Antibody substitutions against a PDZ domain-containing protein

The target is a PDZ domain-containing protein from a marine sediment metagenome, or possibly one domain of it.

Target sequence: MQGFKICDDKGFHIGLANGFTVSVQFGRGNYCQHHHDTNWGTPNAGRSFDAETAVFSPEDVLIPVNGNTVQGWQRPNDVVRLLTVVARQKITATHIRLKK

Starting antibody Fv, numbered sequentially along each chain: VH: QVHLEESGGGLVKPGGSLRLSCVASGFTFSRNTMSWIRQAPGKGLEWLSYIDSDGITTSNADSMKGRFTISRDNARSSLYLQVHSLRVEDTAVYYCAREPDSPTEPIYALDHWGQGTLVTVSS VL: QSALTQPPSASGTPGQRVTISCSGSSSIMRRGILHWYQQLPGTAPKLLIYSNNKRPSGVPDRFSGSRSGTSASLAISGLRSEDEADYYCAAFEYNSRIYVFGTGTKVTVL

Computed backbone of the complex, before any changes:
């Protein structure tokens, strides 16, 4: 499932060559800049300082990154780091470790 | 201390309506996604709906079917469920519950629940 | 109609280990974030395990959760009389953003 998928107006998925998928979401209701947004009645802004991320295995299983199934408040460079590590994973990996 | 208190239940005839309320204290209500869940007597838990902190984004179980409307008033730290066209099978204890506002891991679970309010639909 | 199925009952004597299975459709089990709730008689549910296997503060370590494939388990080690309750698995399906509760398991301490 390699490629890009738009997820409504809240974010996107990136399917990598090794079969892993990274979800990057930054709309209302996600754990990002817009999580505490008080400007009710407006659509999603289509941009954000940060994002909520998740990783799906080649078997479409939501797997943890450093012990957390979902990662909030991820800056663009955090997403770059995540993508770099996930792209190198063996197809059998059931968790992701990022160095701090 | 986190506290949630439901009210507005009672005995109502089929076809009637009720407005259930949930008053929150001990946390910043406007930062939390809130849910309604019900439990018929002797039965399991059934999630009905949530509303996110901005009061716009909702998610609804199929059982809502346009008869139930979730809303919130952040200035009053209150969550509401408007229930219309009640049927005998809507007899249940109705709970409100919160999703935590975790600064590290998004936790899509319901970490605090109210005591529930009983709605009895009987002719 | 629940997408999550549990055995209706389980029992043990004090000190035993009891396990409760939770299974569901491929989609809910793959993309779901699994949780467990304890409901003591006459009380509201309490979050027991979240995100598959994590314990909230105040939950004893004799309660543990695990996942394998399309199923999940709750284990209660060192069973005590106060563990007699109904137990529900639950999932938040990450893509559709819905909560689903399991059918519930009544645990009896003999």
């Amino acid at each position: 499932m390699q490629g890009f998928k738009i997820c409504d107006d809240k974010g996107f998925h990136i399917g990598l060559a090794n079969g892993f998928t990274v979800s990057v979401q930054f709309g209302r209701g996600n754990y990002c800049q817009h999580h505490h947004d008080t400007n009710w009645g407006t659509p999603n802004a289509g941009r954000s300082f940060d994002a909520e991320t998740a990783v799906f295995s080649p078997e479409d299983v939501l797997i943890p990154v450093n012990g957390n199934t979902v990662q909030g408040w991820q800056r663009p460079n955090d997403v770059v780091r995540l993508l770099t590590v996930v792209a190198r994973q063996k197809i059998t990996a059931t968790h992701i470790r990022l160095k701090k | 201390q986190v506290h949630l208190e439901e009210s507005g239940g009672g005995l109502v005839k089929p076809g009637g309506s009720l407005r259930l309320s949930c008053v929150a204290s001990g946390f910043t209500f406007s930062r939390n996604t809130m849910s309604w869940i019900r439990q018929a007597p002797g039965k399991g838990l059934e999630w009905l709906s949530y509303i996110d902190s901005d009061g716009i984004t909702t998610s609804n179980a199929d059982s809502m079917k346009g008869r139930f409307t979730i809303s919130r008033d952040n200035a009053r730290s209150s969550l509401y469920l408007q229930v219309h066209s009640l049927r005998v099978e809507d007899t249940a204890v109705y709970y409100c519950a919160r999703e935590p506002d975790s600064p590290t891991e998004p936790i899509y679970a319901l970490d605090h629940w109210g005591q529930g309010t009983l709605v009895t639909v009987s002719s | 109609q629940s997408a999550l199925t549990q055995p209706p009952s389980a029992s043990g004597t004090p000190g035993q280990r009891v396990t409760i299975s939770c299974s569901g459709s491929s989609s809910i089990m793959r993309r779901g974030i699994l949780h467990w709730y304890q409901q003591l008689p006459g009380t509201a549910p309490k979050l027991l395990i979240y995100s598959n296997n994590k314990r909230p503060s105040g939950v004893p370590d004799r309660f543990s959760g695990s996942r394998s494939g399309t199923s999940a388990s709750l284990a209660i080690s060192g069973l005590r009389s106060e563990d007699e309750a109904d137990y529900y698995c639950a999932a938040f399906e990450y893509n559709s953003r819905i909560y689903v509760f399991g059918t519930g398991t009544k645990v009896t301490v003999l």

All structures and binding effects described here are computed predictions, not measurements.

1. Heavy-chain I56T and I107V with light-chain N95L leave the predicted hold on the target about as it was, so the starting design remains the current lead. Heavy-chain Thr56 keeps contact with target Trp40 but not Gly41, and Val107 grazes target Tyr31 as isoleucine did. Light-chain Leu95 rests more fully against target Phe56. Elsewhere, light-chain Tyr94 reaches target Leu62, while heavy-chain Ser53 loses its hydrogen bond to the target's His35 backbone. These gains and losses may cancel.

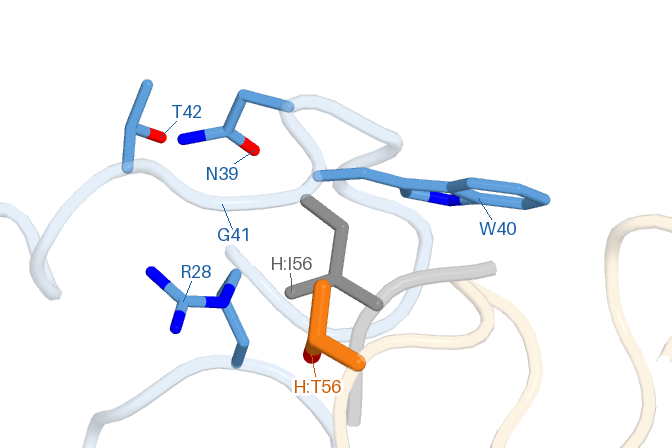
Heavy-chain I56T near target Trp40 and Gly41, with the old side chain gray, the new one orange and target residues blue. Here and below, any dashes link polar atoms that lie close in one sampled model; the text counts only contacts that most of the models share.

2. The mutant with heavy-chain D54G and light-chain I33N falls far below the current lead in predicted binding. In the lead, heavy-chain Asp54 forms a salt bridge with target Arg28, and light-chain Ile33 lies against target Leu62. Glycine removes the charge and asparagine makes a hydrophobic contact polar. Either could be costly, but the mutant cannot be placed reliably on the target.

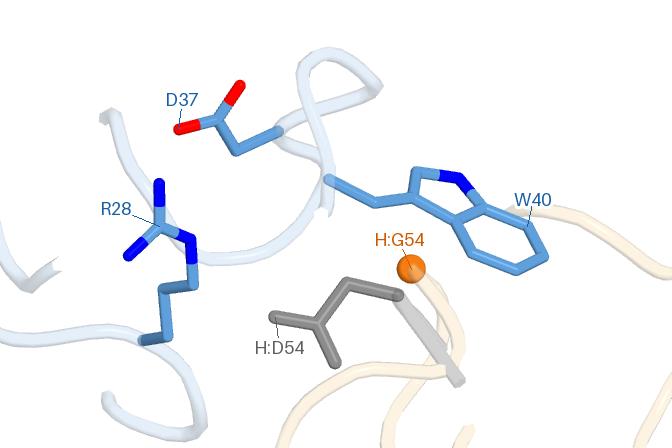
Heavy-chain D54G beside target Arg28, Asp37 and Trp40.

3. For heavy-chain P106L with light-chain R30F, the computed verdict is strongly detrimental. Heavy-chain Pro106 nestles among target Tyr31, Val70, Gln71 and Gly72, while light-chain Arg30 runs along target residues Glu59 to Leu62. Leucine may fit poorly where the compact ring sat, and phenylalanine removes a positive charge beside an acidic loop. Without a dependable model of the mutant complex, both explanations are tentative.

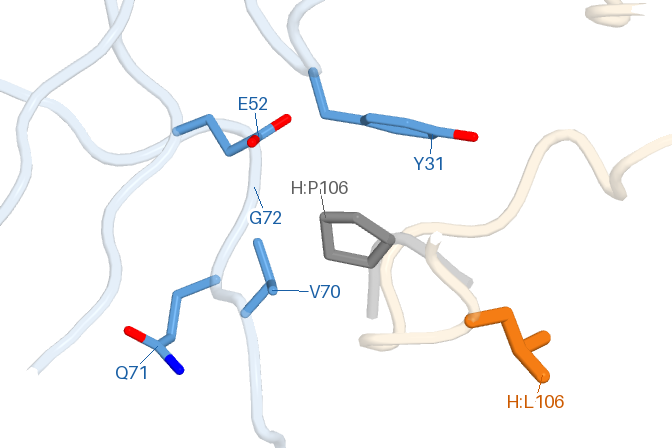
Heavy-chain P106L laid onto the earlier design's pose, among target Tyr31, Val70, Gln71 and Gly72.

4. The expectation is that light-chain Y94F greatly weakens binding. Light-chain Tyr94 hydrogen-bonds to target Glu52 and sets its ring against target Ala54, Phe56 and Val70. Phenylalanine lacks only the hydroxyl, yet no convincing bound arrangement emerges. This suggests that the bond to the carboxylate matters and that an aromatic ring alone is insufficient.

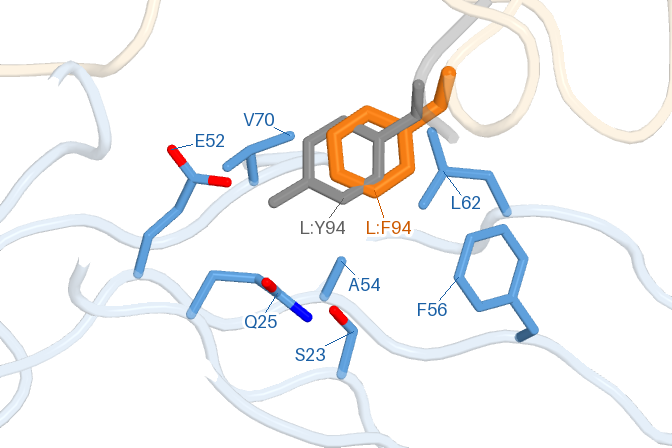
Light-chain Y94F with target Glu52, Ala54, Phe56 and Val70.

5. Heavy-chain S53H makes the modelled hold on the target tighter, and the mutant becomes the current lead. Serine at this CDR-H2 position hydrogen-bonds to the backbone of target His35. Histidine keeps that bond, adds one to the target's Asp37 backbone and leans against His36. Its longer reach appears to outweigh the contacts lost between heavy-chain Ile56 and target Gly41 and between heavy-chain Asn74 and target Trp40.

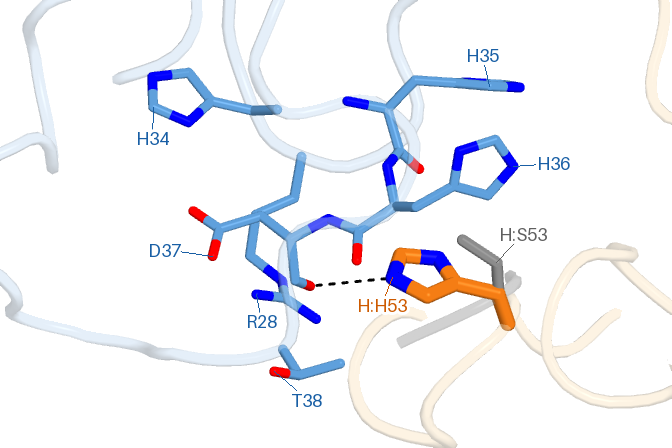
Heavy-chain S53H alongside target His35, His36 and Asp37.

6. The heavy-chain Y108V mutant underperforms the current lead in predicted binding. Tyr108, in CDR-H3, contacts target Tyr31 and Val70 and hydrogen-bonds to target Glu52. Valine retains only the Tyr31 contact, probably because it is short and has no hydroxyl. Nearby, the backbone of heavy-chain Pro100 loses its hydrogen bond to target Tyr31.

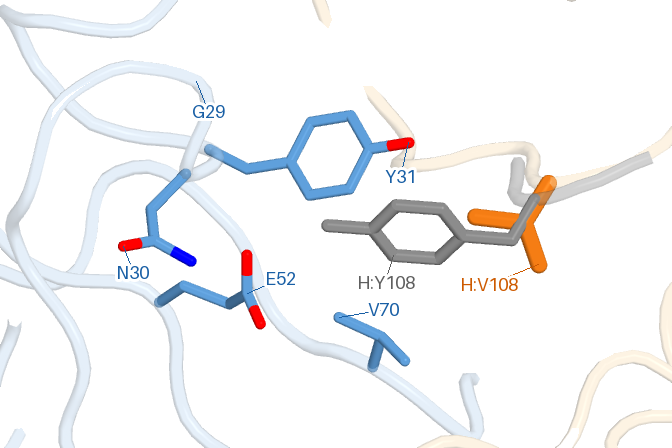
Heavy-chain Y108V facing target Tyr31, Glu52 and Val70.

7. Heavy-chain D52W with light-chain I33H and R97K is computed to be severely detrimental. In the lead, heavy-chain Asp52 only brushes target Arg28, light-chain Ile33 meets target Leu62, and light-chain Arg97 forms a salt bridge with target Glu52. Tryptophan adds bulk, histidine adds polarity, and lysine offers the same charge with a different geometry. The mutant's placement is too uncertain to show which is responsible.

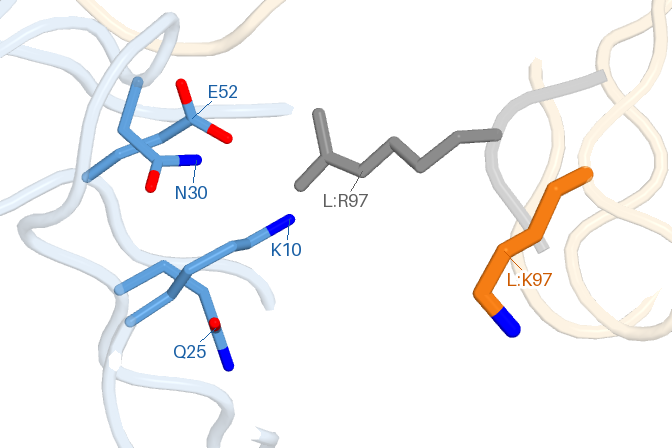
Light-chain R97K laid onto the earlier design's pose, near target Lys10 and Glu52.

8. Heavy-chain D54E with light-chain G32D is expected to weaken binding sharply. Glutamate preserves the charge that pairs heavy-chain Asp54 with target Arg28, but its extra length may misalign the salt bridge. Light-chain Gly32 skims target Leu62, where an aspartate would bring bulk and charge to a hydrophobic neighbour. No trustworthy model of the complex is available to separate these possibilities.

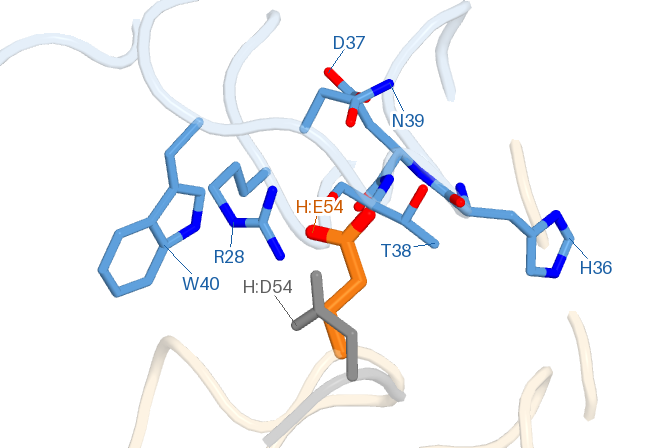
Heavy-chain D54E laid onto the earlier design's pose, near target Arg28, Asp37 and Trp40.

9. Heavy-chain P106T with light-chain R30F leaves the predicted hold far looser than the current lead's. Heavy-chain Thr106 keeps target Tyr31 and Val70 and gains a hydrogen bond to the Val70 backbone, but gives up Gln71 and Gly72. Light-chain Phe30 retains target Val61 and the backbone bond to Leu62 while losing Asp60. Heavy-chain Pro100 and Glu105 also lose interactions, so the new hydrogen bond seems poor compensation for a disturbed fit.

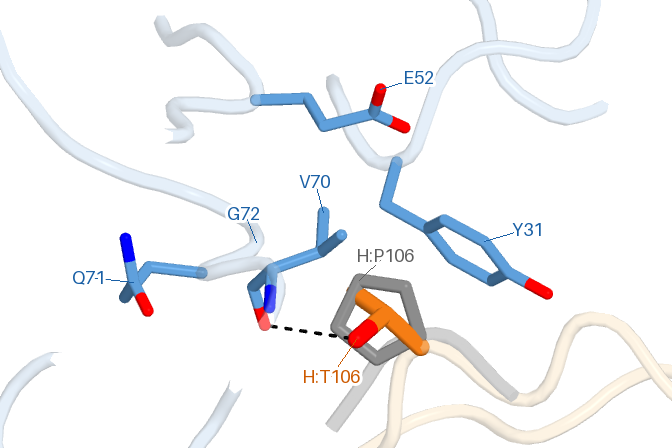
Heavy-chain P106T among target Tyr31, Val70, Gln71 and Gly72.

10. The heavy-chain H53G mutant trails the current lead in modelled binding. Glycine makes no lasting contact with the target, whereas histidine bonds to the backbone of target His35 and Asp37 and rests on His36. The position appears to benefit from a side chain that can hydrogen-bond to this stretch of backbone.

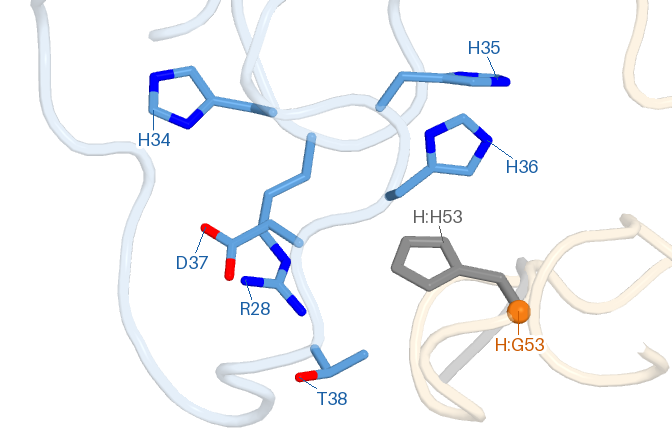
Heavy-chain H53G next to target His35, His36 and Asp37.

11. For light-chain R31Y, the predicted verdict is strongly detrimental. Arg31, in CDR-L1, lies against target Phe56 and forms a salt bridge with target Asp60. Tyrosine could in principle supply a surface for Phe56, but it cannot replace the charge. The lost salt bridge is thus a plausible cause, although the mutant's binding arrangement is unresolved.

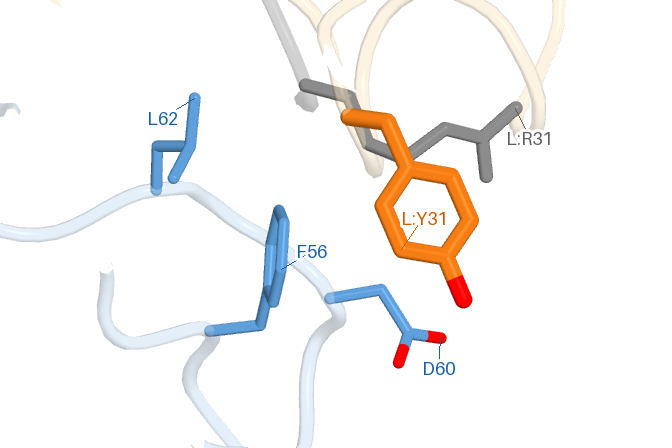
Light-chain R31Y beside target Phe56, Asp60 and Leu62.

12. The expectation for heavy-chain Y108F with light-chain R30S and N52E is weaker binding. Heavy-chain Phe108 keeps target Tyr31 and Val70 but loses Glu52, and light-chain Ser30 no longer reaches target Asp60. Light-chain position 52 stays in marginal contact with target Thr69. The salt bridge from heavy-chain Asp54 to target Arg28 also disappears, as does the bond from heavy-chain Pro100 to target Tyr31. The missing hydroxyl may contribute, as with Y108V, but it is not isolated here.

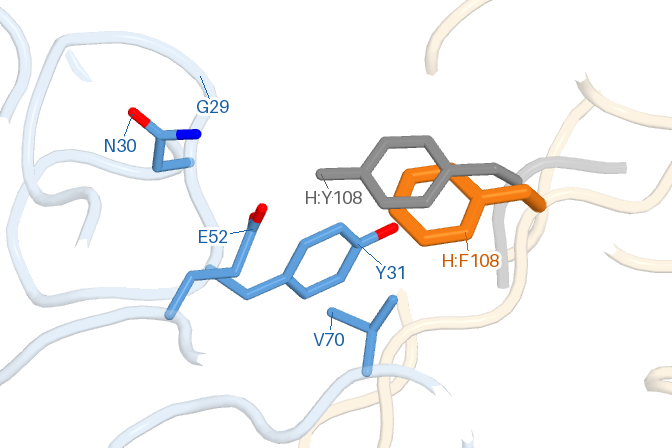
Heavy-chain Y108F with target Tyr31, Glu52 and Val70.

13. Light-chain I33L and Y94N leave the computed hold much looser. Leucine reshapes the side chain that meets target Leu62. Asparagine can form hydrogen bonds, but probably cannot reach target Glu52 while covering Ala54, Phe56 and Val70 as tyrosine does. The earlier Y94F result points toward position 94, though with no reliable structure for this mutant, I33L cannot be cleared.

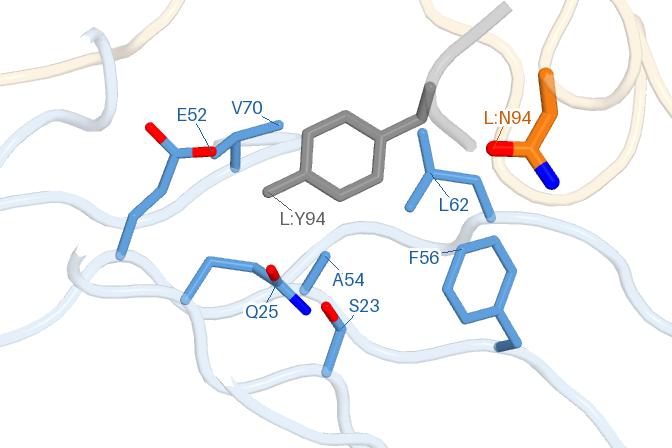
Light-chain Y94N laid onto the earlier design's pose, by target Glu52, Ala54, Phe56 and Val70.

14. The mutant with heavy-chain R31N and D52Y and light-chain Y99F outperforms the current lead in predicted binding and replaces it. Heavy-chain Tyr52 settles against target Arg28 and Gly29, where aspartate hardly reached Arg28. Heavy-chain Asn31 maintains contact with target His36, and light-chain position 99 has no persistent target contact before or after. Heavy-chain Glu99 also regains a hydrogen bond to target Tyr31. The added aromatic contact is an attractive explanation, but the gain belongs to the substitutions as a group.

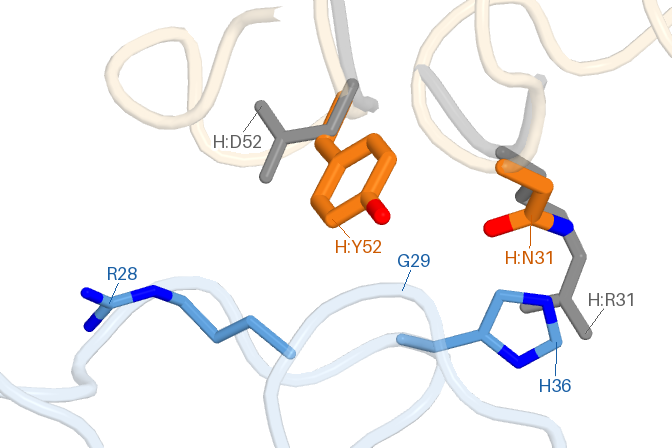
Heavy-chain D52Y and R31N with target Arg28, Gly29 and His36.

15. For heavy-chain N32H and H53S, the computed verdict is beneficial, and both pass into the current lead. Heavy-chain position 32 does not engage the target steadily with either residue. The restored Ser53 bonds to the backbone of target His35 and touches His36, but lacks histidine's bond to Asp37. New backbone hydrogen bonds join heavy-chain Asp54 to target Asp37 and heavy-chain Thr104 to target Gly72. Since histidine was favored over serine earlier, the preference at position 53 may depend on its neighbours, or N32H may offset a loss indirectly.

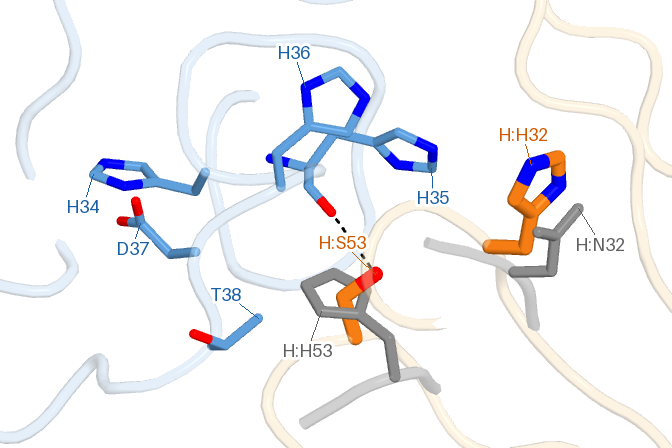
Heavy-chain H53S and N32H near target His35, His36 and Asp37.

16. Light-chain N95L is expected to leave binding essentially unchanged, and it is not carried forward. Asn95, in CDR-L3, makes only glancing contact with target His13 and Phe56, while leucine sits more closely against Phe56. As in the first mutant, this extra hydrophobic contact brings no clear predicted benefit.

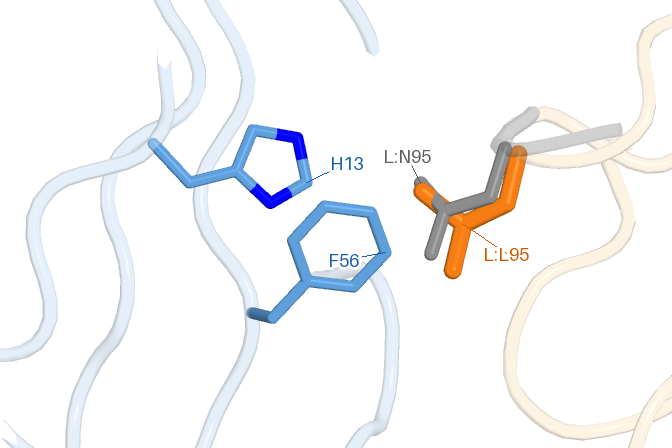
Light-chain N95L beside target His13 and Phe56.

17. Light-chain S51T and Y94K leave the modelled hold far looser than the current lead's. Light-chain Thr51 makes fuller contact with target Thr69, which light-chain Ile33 now loses. Lys94 forms a salt bridge with target Glu52 but gives up Phe56. Meanwhile, light-chain Arg97 loses its own bridge to Glu52, and heavy-chain Thr104 loses its bond to target Gly72. Lysine may simply displace an existing charge partner while sacrificing the ring.

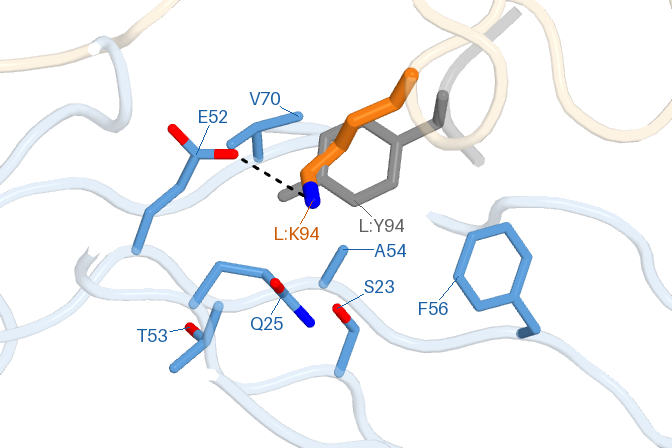
Light-chain Y94K facing target Glu52, Ala54, Phe56 and Val70.

The best design is mutant 15, which is predicted to bind far better than the start and has a confidently modelled interface. It carries heavy-chain R31N, N32H and D52Y and light-chain Y99F, with heavy-chain position 53 back at serine.

Final sequence: VH: QVHLEESGGGLVKPGGSLRLSCVASGFTFSNHTMSWIRQAPGKGLEWLSYIYSDGITTSNADSMKGRFTISRDNARSSLYLQVHSLRVEDTAVYYCAREPDSPTEPIYALDHWGQGTLVTVSS VL: QSALTQPPSASGTPGQRVTISCSGSSSIMRRGILHWYQQLPGTAPKLLIYSNNKRPSGVPDRFSGSRSGTSASLAISGLRSEDEADYYCAAFEYNSRIFVFGTGTKVTVL

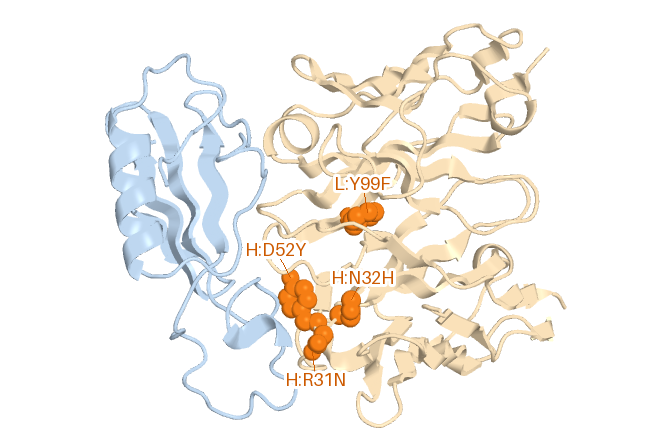
The final complex, with the target pale blue, the binder pale orange and side chains that differ from the start shown as orange spheres.

The predictions favor a binder that surrounds target Glu52 with hydroxyl-bearing rings at light-chain Tyr94 and heavy-chain Tyr108, plus the positive charge of light-chain Arg97. They also favor keeping light-chain Arg31 opposite target Asp60 and heavy-chain Asp54 opposite target Arg28. Compact heavy-chain Pro106 appears to suit target Tyr31 and the Val70 to Gly72 loop, while light-chain Arg30 and hydrophobic Ile33 cover target Asp60 to Leu62. Among these binder positions, only Tyr94, Tyr108 and Arg31 are tested alone, so the evidence for them is firmest.

The predicted gains come from mutants with changes in CDR-H1 or CDR-H2, near target Arg28 and His35 to Asp37. There the models favor a hydrogen-bonding serine or histidine at heavy-chain position 53 and, in combination with other substitutions, tyrosine at 52. They disfavor removing the tyrosine hydroxyls that meet target Glu52, neutralizing salt bridges, trimming contact residues to glycine, and gaining a new polar bond at the expense of established packing.